Side-chain replacements in a minibinder against a DUF6894 domain

The site on this DUF6894 domain-containing protein from Sphingobium sp. ba1 posed a problem of mixed chemistry. Hydrophobic side chains on its strands and helices lay among polar loops and many acidic groups, and burying a charged group costs hydration that new contacts must repay. The starting binder, a helical protein of 92 residues, met this surface mainly with its second and third helices.

Target sequence: MPRYHLNLFNSADTYDEDGRDFEDLAAAKEEAIRSSRDLMAEHVKAGEPIDLGHRIEVADDEGKVLATIDFRELITITDSKAAAA

Starting binder: MEEEEEESPEEREVLRELRRRYRELKRRIRRLEEESGEVPVVLRLYAKQIEQQLEKPPLTEEEVEELQRTIEHAERLLKMLERRAERRRRRR

The two are predicted to dock like this:
């Protein structure tokens, strides 16, 4: 199973030095997306702000970034009143 | 003269509490991993970030607030995962 490093970027840079084995890149991306959405859902349930400035980069053992998961792209928020303005 | 730069007892207390929360968080993550086989990547990353910040003081008030928020985020996600795992055991 290939190894990917899921690195977190927010106010700090956090590198997953050991990495994790995934079936493929799509599986690594799916895990990052699901984890991030779960976190954001807990914020909503608590009535607390969601920080959309976070992102996760999926990199290989050579440090090449293969995918980027931006938190702002993982949710969609609409406002019917803002659409009328 | 030179004693004005000593850490206040309140600053020591805050750092001690943050380290205690981190140790508990790490223990709970390890237990979840042993019981479930996998831990969500975001949770692992938040734990790593907290560790890195705690290893390199000094912590400004802004950094302490940010660290507290990161710990809270990780704790909430972990609680959800623990409840999910508990429900799976109870379905039997």
């Amino acid at each position: 199973m290939p190894r990917y490093h899921l690195n977190l970027f927010n106010s700090a840079d956090t590198y997953d030095e050991d990495g994790r084995d995934f079936e493929d890149l799509a599986a690594a991306k799916e895990e990052a997306i699901r984890s991030s959405r779960d976190l954001m859902a807990e914020h909503v349930k608590a009535g607390e702000p969601i920080d959309l400035g976070h992102r996760i980069e999926v990199a290989d053992d050579e440090g090449k970034v293969l995918a980027t998961i931006d938190f702002r792209e993982l949710i969609t928020i609409t406002d019917s009143k803002a659409a009328a303005a | 003269m030179e004693e004005e730069e000593e850490e206040s007892p309140e600053e020591r207390e805050v750092l001690r509490e943050l380290r205690r929360r981190y140790r508990e968080l790490k223990r709970r993550i390890r237990r979840l991993e042993e019981e479930s086989g996998e831990v969500p990547v975001v949770l692992r990353l938040y734990a790593k970030q907290i560790e890195q910040q705690l290893e390199k003081p000094p912590l400004t008030e802004e950094e302490v607030e940010e660290l507290q928020r990161t710990i809270e985020h990780a704790e909430r996600l972990l609680k959800m995962l623990e409840r999910r795992a508990e429900r799976r055991r109870r379905r039997r």

All structures and outcomes, including any gain, loss or retention of binding, were computational predictions rather than measurements. Replacements always refer to the binder. Each trial was built on and compared with the baseline, the best design up to that point.

Trial 1. V41A/V42I/R44K/Q68R altered three contact positions and the noncontacting Q68. V41 had packed against target L6, E31 and A32, and V42 against target S35, S36 and L39. R44 had paired with target D16 while lying near the like-charged target R20. The variant ranked better and became the baseline. A41 retained packing and a backbone hydrogen bond with E31, I42 touched S35, and neither K44 nor R68 made steady contact. Relief of repulsion from R20 may have helped, but no replacement was isolated.

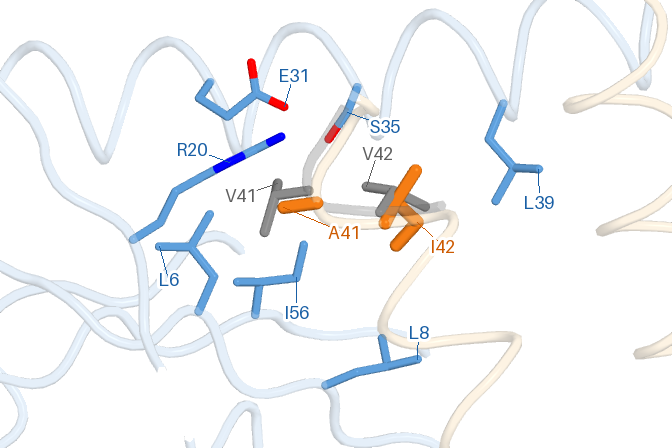
V42I and V41A near target L6, L8, E31 and S35, with old side chains gray, new ones orange and target residues blue. Only one of the repeated predictions is pictured each time, with dashes for its possible hydrogen bonds; the text counts only contacts that most of the models share.

Trial 2. In V39I/K44H, the loop residue V39 had hydrogen-bonded through its backbone to target R20, while K44 had lacked a stable partner. The calculation favored the pair, which was carried forward. I39 kept the bond, and H44 only grazed target D16. These contacts did little to explain the gain.

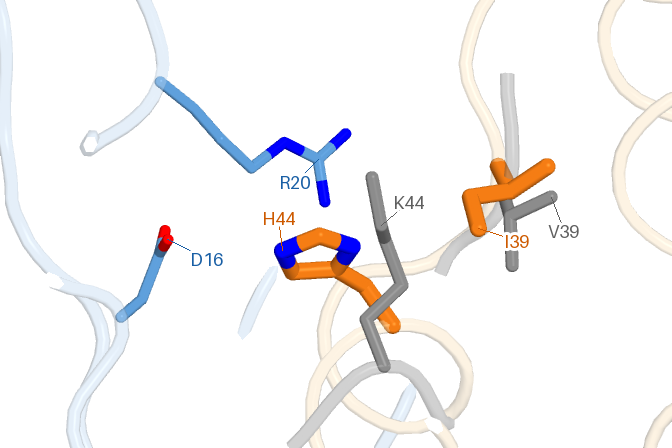
V39I and K44H beside target D16 and R20.

Trial 3. M80L replaced a helix 3 methionine that lay against target D38 and E42. The modelled interaction got weaker, and methionine stayed. Leucine touched the same residues, so the cause was unclear; its branched, less flexible side chain may have fitted this pose less well.

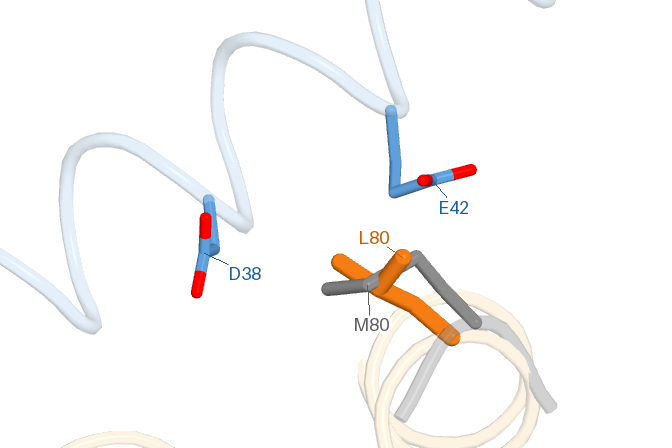
M80L beside target D38 and E42.

Trial 4. A41L/E66P changed the alanine against target E31 and the glutamate hydrogen-bonded to target S11. The design ranked far worse and was dropped. L41 reached target L6 and A32, but P66 lost the S11 bond, and binder L77 and M80 left target D38. Proline, which lacks a backbone NH, may have distorted helix 3, although leucine could also have contributed.

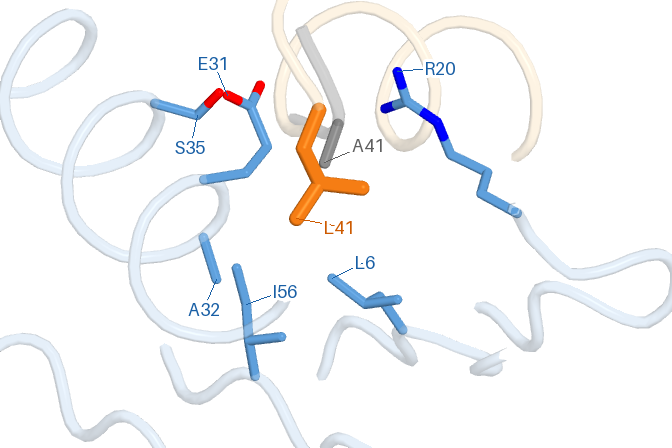
A41L among target L6, R20, E31 and A32.

Trial 5. A41K/L45F/K48E/E66D involved A41 at target E31, L45 on the strand residues L6 and L8 of the target, K48 at target T14 and D16, and E66 at target S11. The calculation strongly disfavored the set, and it was discarded. No reliable binding arrangement emerged. Crowding by phenylalanine and repulsion between binder E48 and target D16 were possible causes.

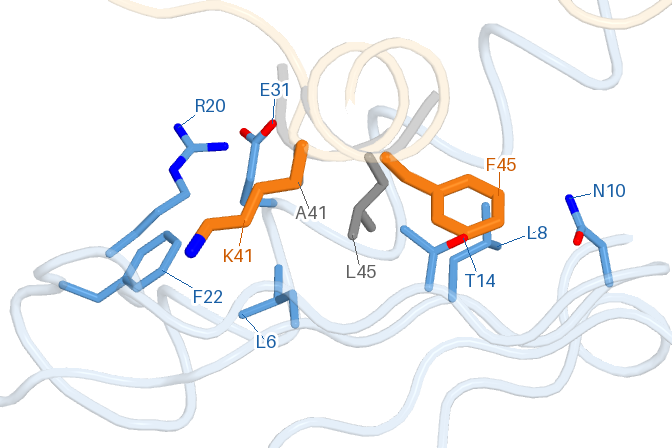
L45F and A41K, laid onto the earlier design's pose, near target L6, L8, R20 and E31.

Trial 6. R76I replaced a helix 3 arginine that formed a salt bridge with target E48. The modelled interaction got stronger, and the variant became the baseline. I76 packed against target E42, H43 and E48, while binder I42 shifted from target L8 to F71. Even charged side chains have nonpolar carbon stems, and covering these was probably worth more than the ion pair.

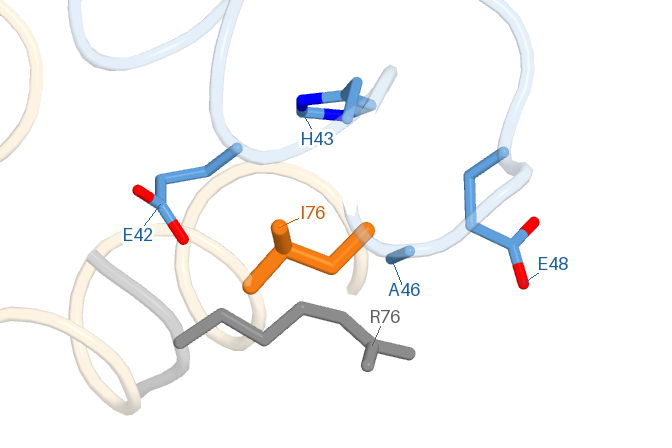
R76I beside target E42, H43 and E48.

Trial 7. H73T/A74G/M80L modified helix 3, where H73 had packed against and hydrogen-bonded to target H43, A74 had made no steady contact, and M80 had rested on target E42. This combination ranked better and was adopted. T73 touched target L39, G74 had no partner, and L80 covered target D38 and E42. Binder A41 and I42 also reached target L6 and I56, respectively. Smaller residues may have let the binder settle differently. Since M80L alone had been disfavored earlier, it was either offset here or better suited to its new surroundings.

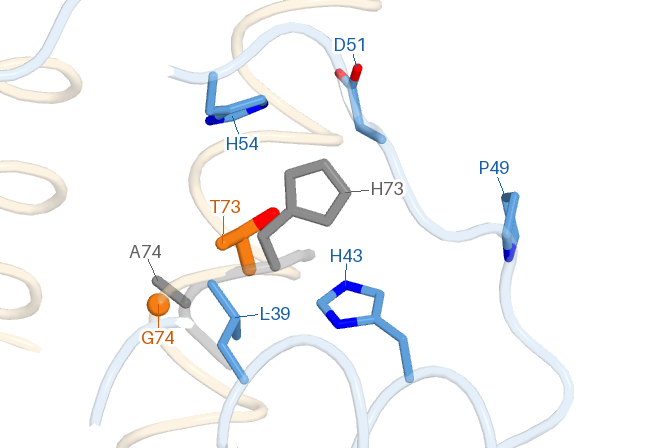
H73T and A74G near target L39, H43 and H54.

Trial 8. Before I42L/T73I/L77N/R83Q, I42 had contacted target I56 and F71, T73 had touched target L39, L77 had brushed target S35 and L39, and R83 had paired with target E42. The modelled interaction became much weaker, so the baseline stood. The binder shifted: L42 spread across target L8, S36, L39 and F71, and N77 hydrogen-bonded to target H43, but I73 and Q83 had no steady partners. The new contacts apparently did not offset the losses, which included the backbone bond to target R20.

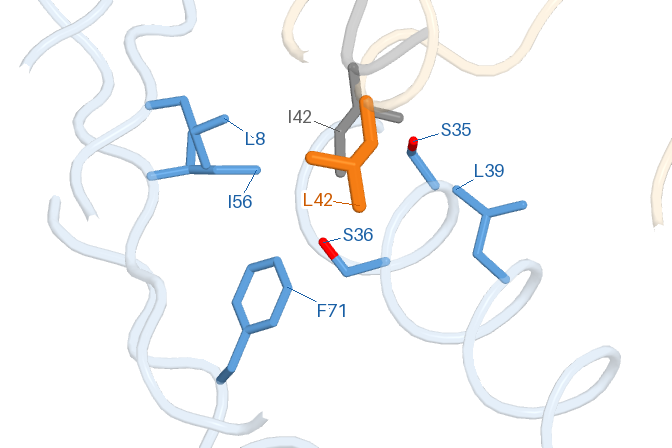
I42L among target L8, S36, L39, I56 and F71.

Trial 9. Y46L/Q49R/E66R/R83F replaced four residues with polar contacts. Y46 had hydrogen-bonded to target H54 and packed on target L8 and L39, Q49 and E66 had bonded to target N10 and S11, and R83 had paired with target E42. The variant ranked far worse and was not kept. Its placement on the target was uncertain, perhaps because so many directional interactions had been disturbed together.

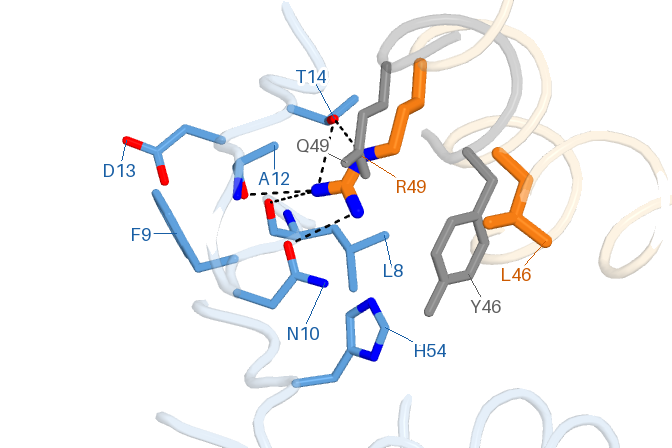
Q49R and Y46L near target L8, N10, T14 and H54.

Trial 10. E3A/A41I/H44K changed the noncontacting E3, the alanine packed on target L6 and R20, and a histidine that skimmed R20. The ranking was essentially unchanged, and the baseline was retained. A3 remained without a partner, I41 added target D16 and F22, and K44 placed positive charge near R20. Extra packing and repulsion may have cancelled, or neither mattered much.

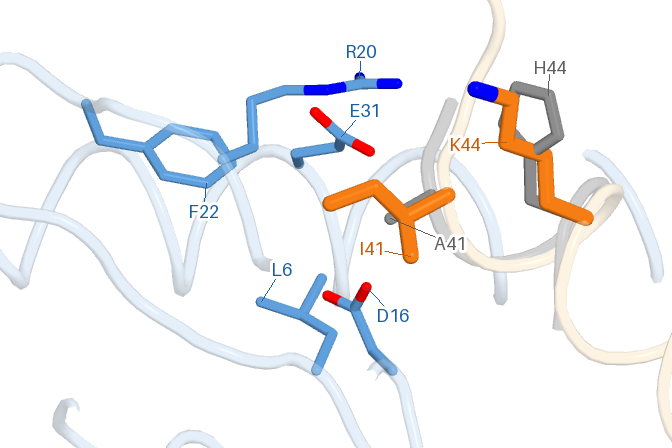
A41I and H44K near target L6, D16, R20 and F22.

Trial 11. In E38M/I42M/L45F/E66K, binder E38 had grazed target R20, I42 had touched target I56 and F71, L45 had nestled among target L6, N7, L8, T14 and D16, and E66 had bonded to target S11. The set was heavily disfavored by the calculation and abandoned. No dependable pose was obtained. As in trial 5, phenylalanine may have been too bulky at position 45, but both trials also altered E66 and other residues.

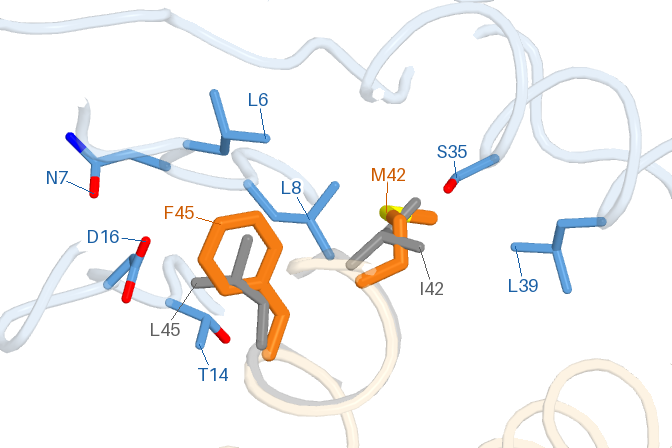
L45F and I42M near target L6, L8, T14 and L39.

Trial 12. P40K/A41N/H44M/E66L affected P40 on target S35, A41 on target L6 and R20, H44 at the edge of R20, and E66 at target S11. The modelled interaction weakened sharply, and the variant was set aside. N41 hydrogen-bonded to target E31 but left L6, K40 and M44 had no stable contacts, and L66 merely packed on S11. Binder I42 lost target I56 and F71, suggesting that changes at the start of helix 2 had unseated its hydrophobic face.

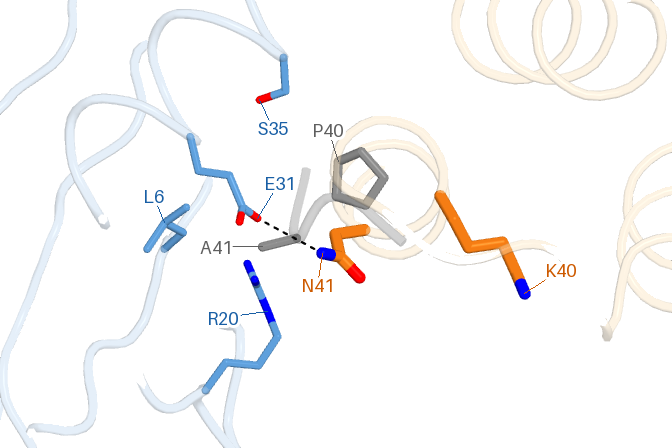
A41N and P40K near target L6, R20, E31 and S35.

Trial 13. L45I/I76Y/R83Y replaced the leucine on target L6, N7 and L8, the isoleucine on target E42 and H43, and the arginine paired with E42. The design ranked much worse and was rejected. I45 kept L8 and nearby loop contacts but lost L6 and N7, Y76 kept only E42, and Y83 made no steady contact. Isoleucine branches closer to the backbone than leucine and may have fitted the strand poorly, though any of these losses could have mattered.

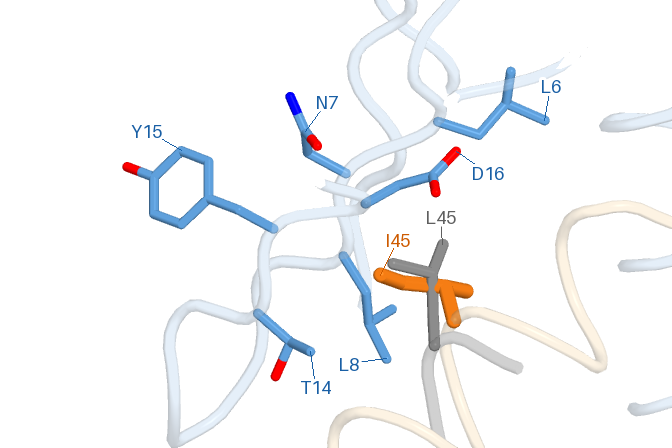
L45I among target L6, N7, L8, T14 and D16.

Trial 14. In K48I/L67I/I76R, K48 had packed on target T14 and hydrogen-bonded to the backbone of target Y15, L67 had lacked contacts, and I76 had covered target E42 and H43. The calculation disfavored the variant by a wide margin, leaving the baseline in place. R76 regained the salt bridge to target E48 at the expense of packing, consistent with trial 6. Binder I48 touched target T14 and D16 but could not form the Y15 bond, a second possible cause, and I67 made no contact.

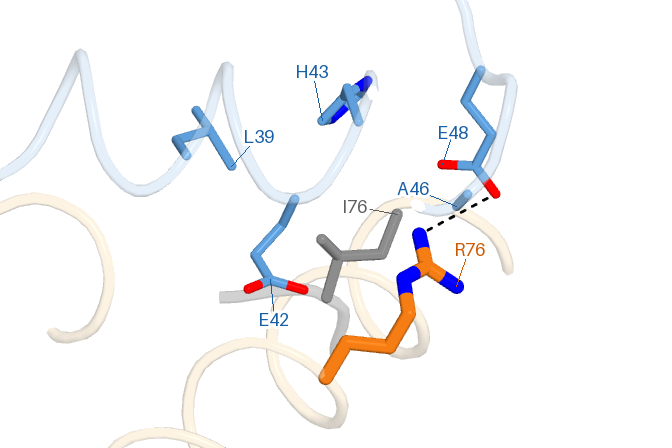
I76R beside target E42, H43 and E48.

Trial 15. I76A shortened the side chain that lay on target E42 and H43. The modelled interaction got far weaker, and isoleucine was retained. Alanine scarcely reached E42 and lost H43. This single replacement suggested that the gain in trial 6 depended on nonpolar bulk as well as any benefit from removing arginine.

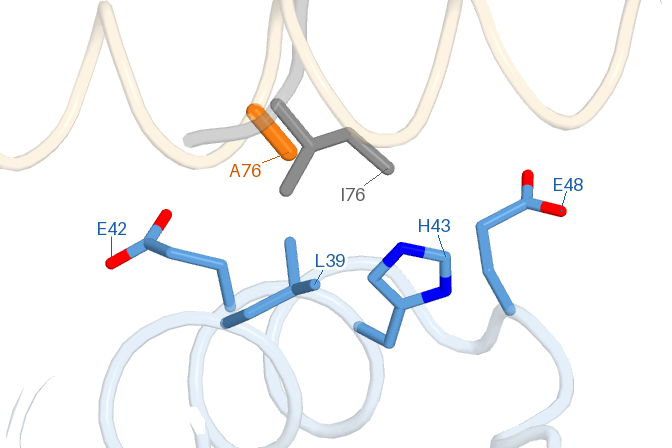
I76A near target L39, E42, H43 and E48.

Trial 16. A41V/K48I changed the alanine on target L6 and R20 and the lysine at target T14 and Y15. The pair ranked far worse and was not carried forward. V41 added packing on target E31, binder I48 lay against target T14 and D16 without the Y15 bond, and binder I42 lost target I56. Either crowding at position 41 or loss of the lysine could have been responsible.

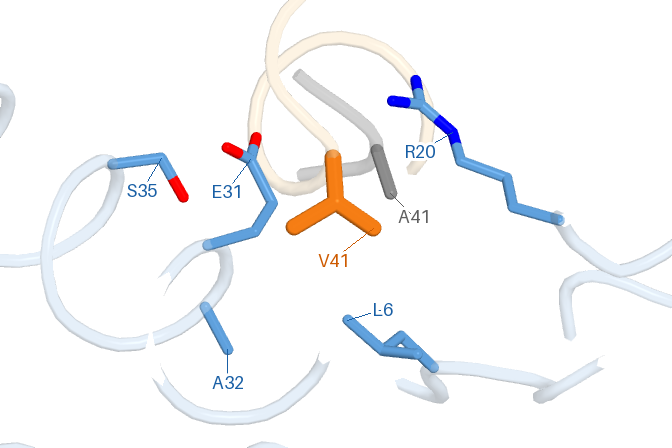
A41V among target L6, R20, E31 and S35.

Trial 17. A41V alone enlarged the residue that packed on target L6 and R20 and bonded through its backbone to target E31. The modelled interaction stayed about the same, so alanine remained. Valine kept these contacts and added target D16. Its tolerance here implicated K48I in trial 16, at least alongside valine, probably because a nonpolar group had replaced a hydrogen-bond donor next to an acidic loop.

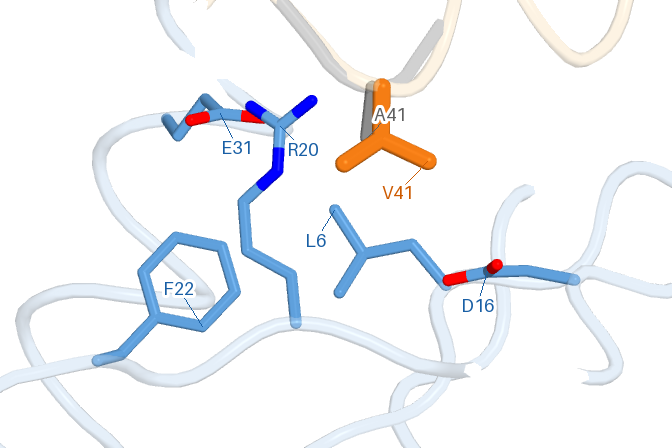
A41V among target L6, D16, R20 and E31.

The best design overall came from trial 7 and differed from the start by V39I/V41A/V42I/R44H/Q68R/H73T/A74G/R76I/M80L. It ranked far better than the starting binder, and its interface was predicted with confidence.

Final binder: MEEEEEESPEEREVLRELRRRYRELKRRIRRLEEESGEIPAILHLYAKQIEQQLEKPPLTEEEVEELRRTIETGEILLKLLERRAERRRRRR

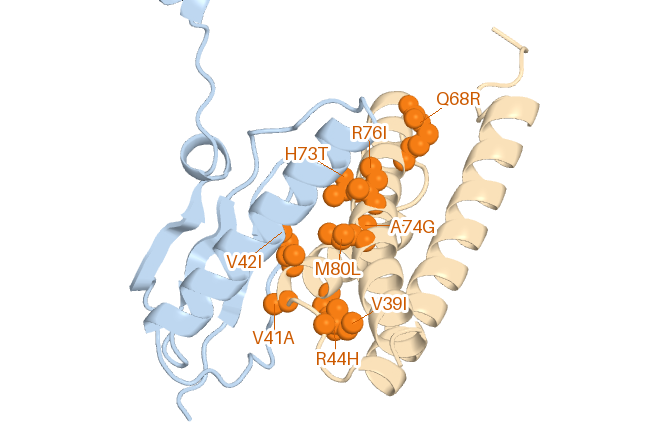
The final complex, with the target pale blue, the binder pale orange and side chains that differ from the start as orange spheres.

The predictions favored a hydrophobic center bordered by polar contacts. On helix 2, binder I42 sat against target I56 and F71, L45 against target L6 and L8, and Y46 supplied both a ring for packing and a hydrogen bond to target H54. Position 41 accepted alanine or valine, and isoleucine in combination, without a clear gain from size. Polar K48, Q49 and E66 served the target loop from N10 to Y15. On helix 3, the clearest preference was for a substantial aliphatic side chain at position 76, over target E42 and H43. T73 and L80 packed nearby, while R83 and R84 paired with target E42 and D38.

The calculations argued against alanine or arginine at position 76 and isoleucine at position 48. Changes to binder L45, Y46, E66 or R83 occurred only in strongly disfavored combinations, so keeping these residues appeared prudent, although their individual contributions remained unresolved.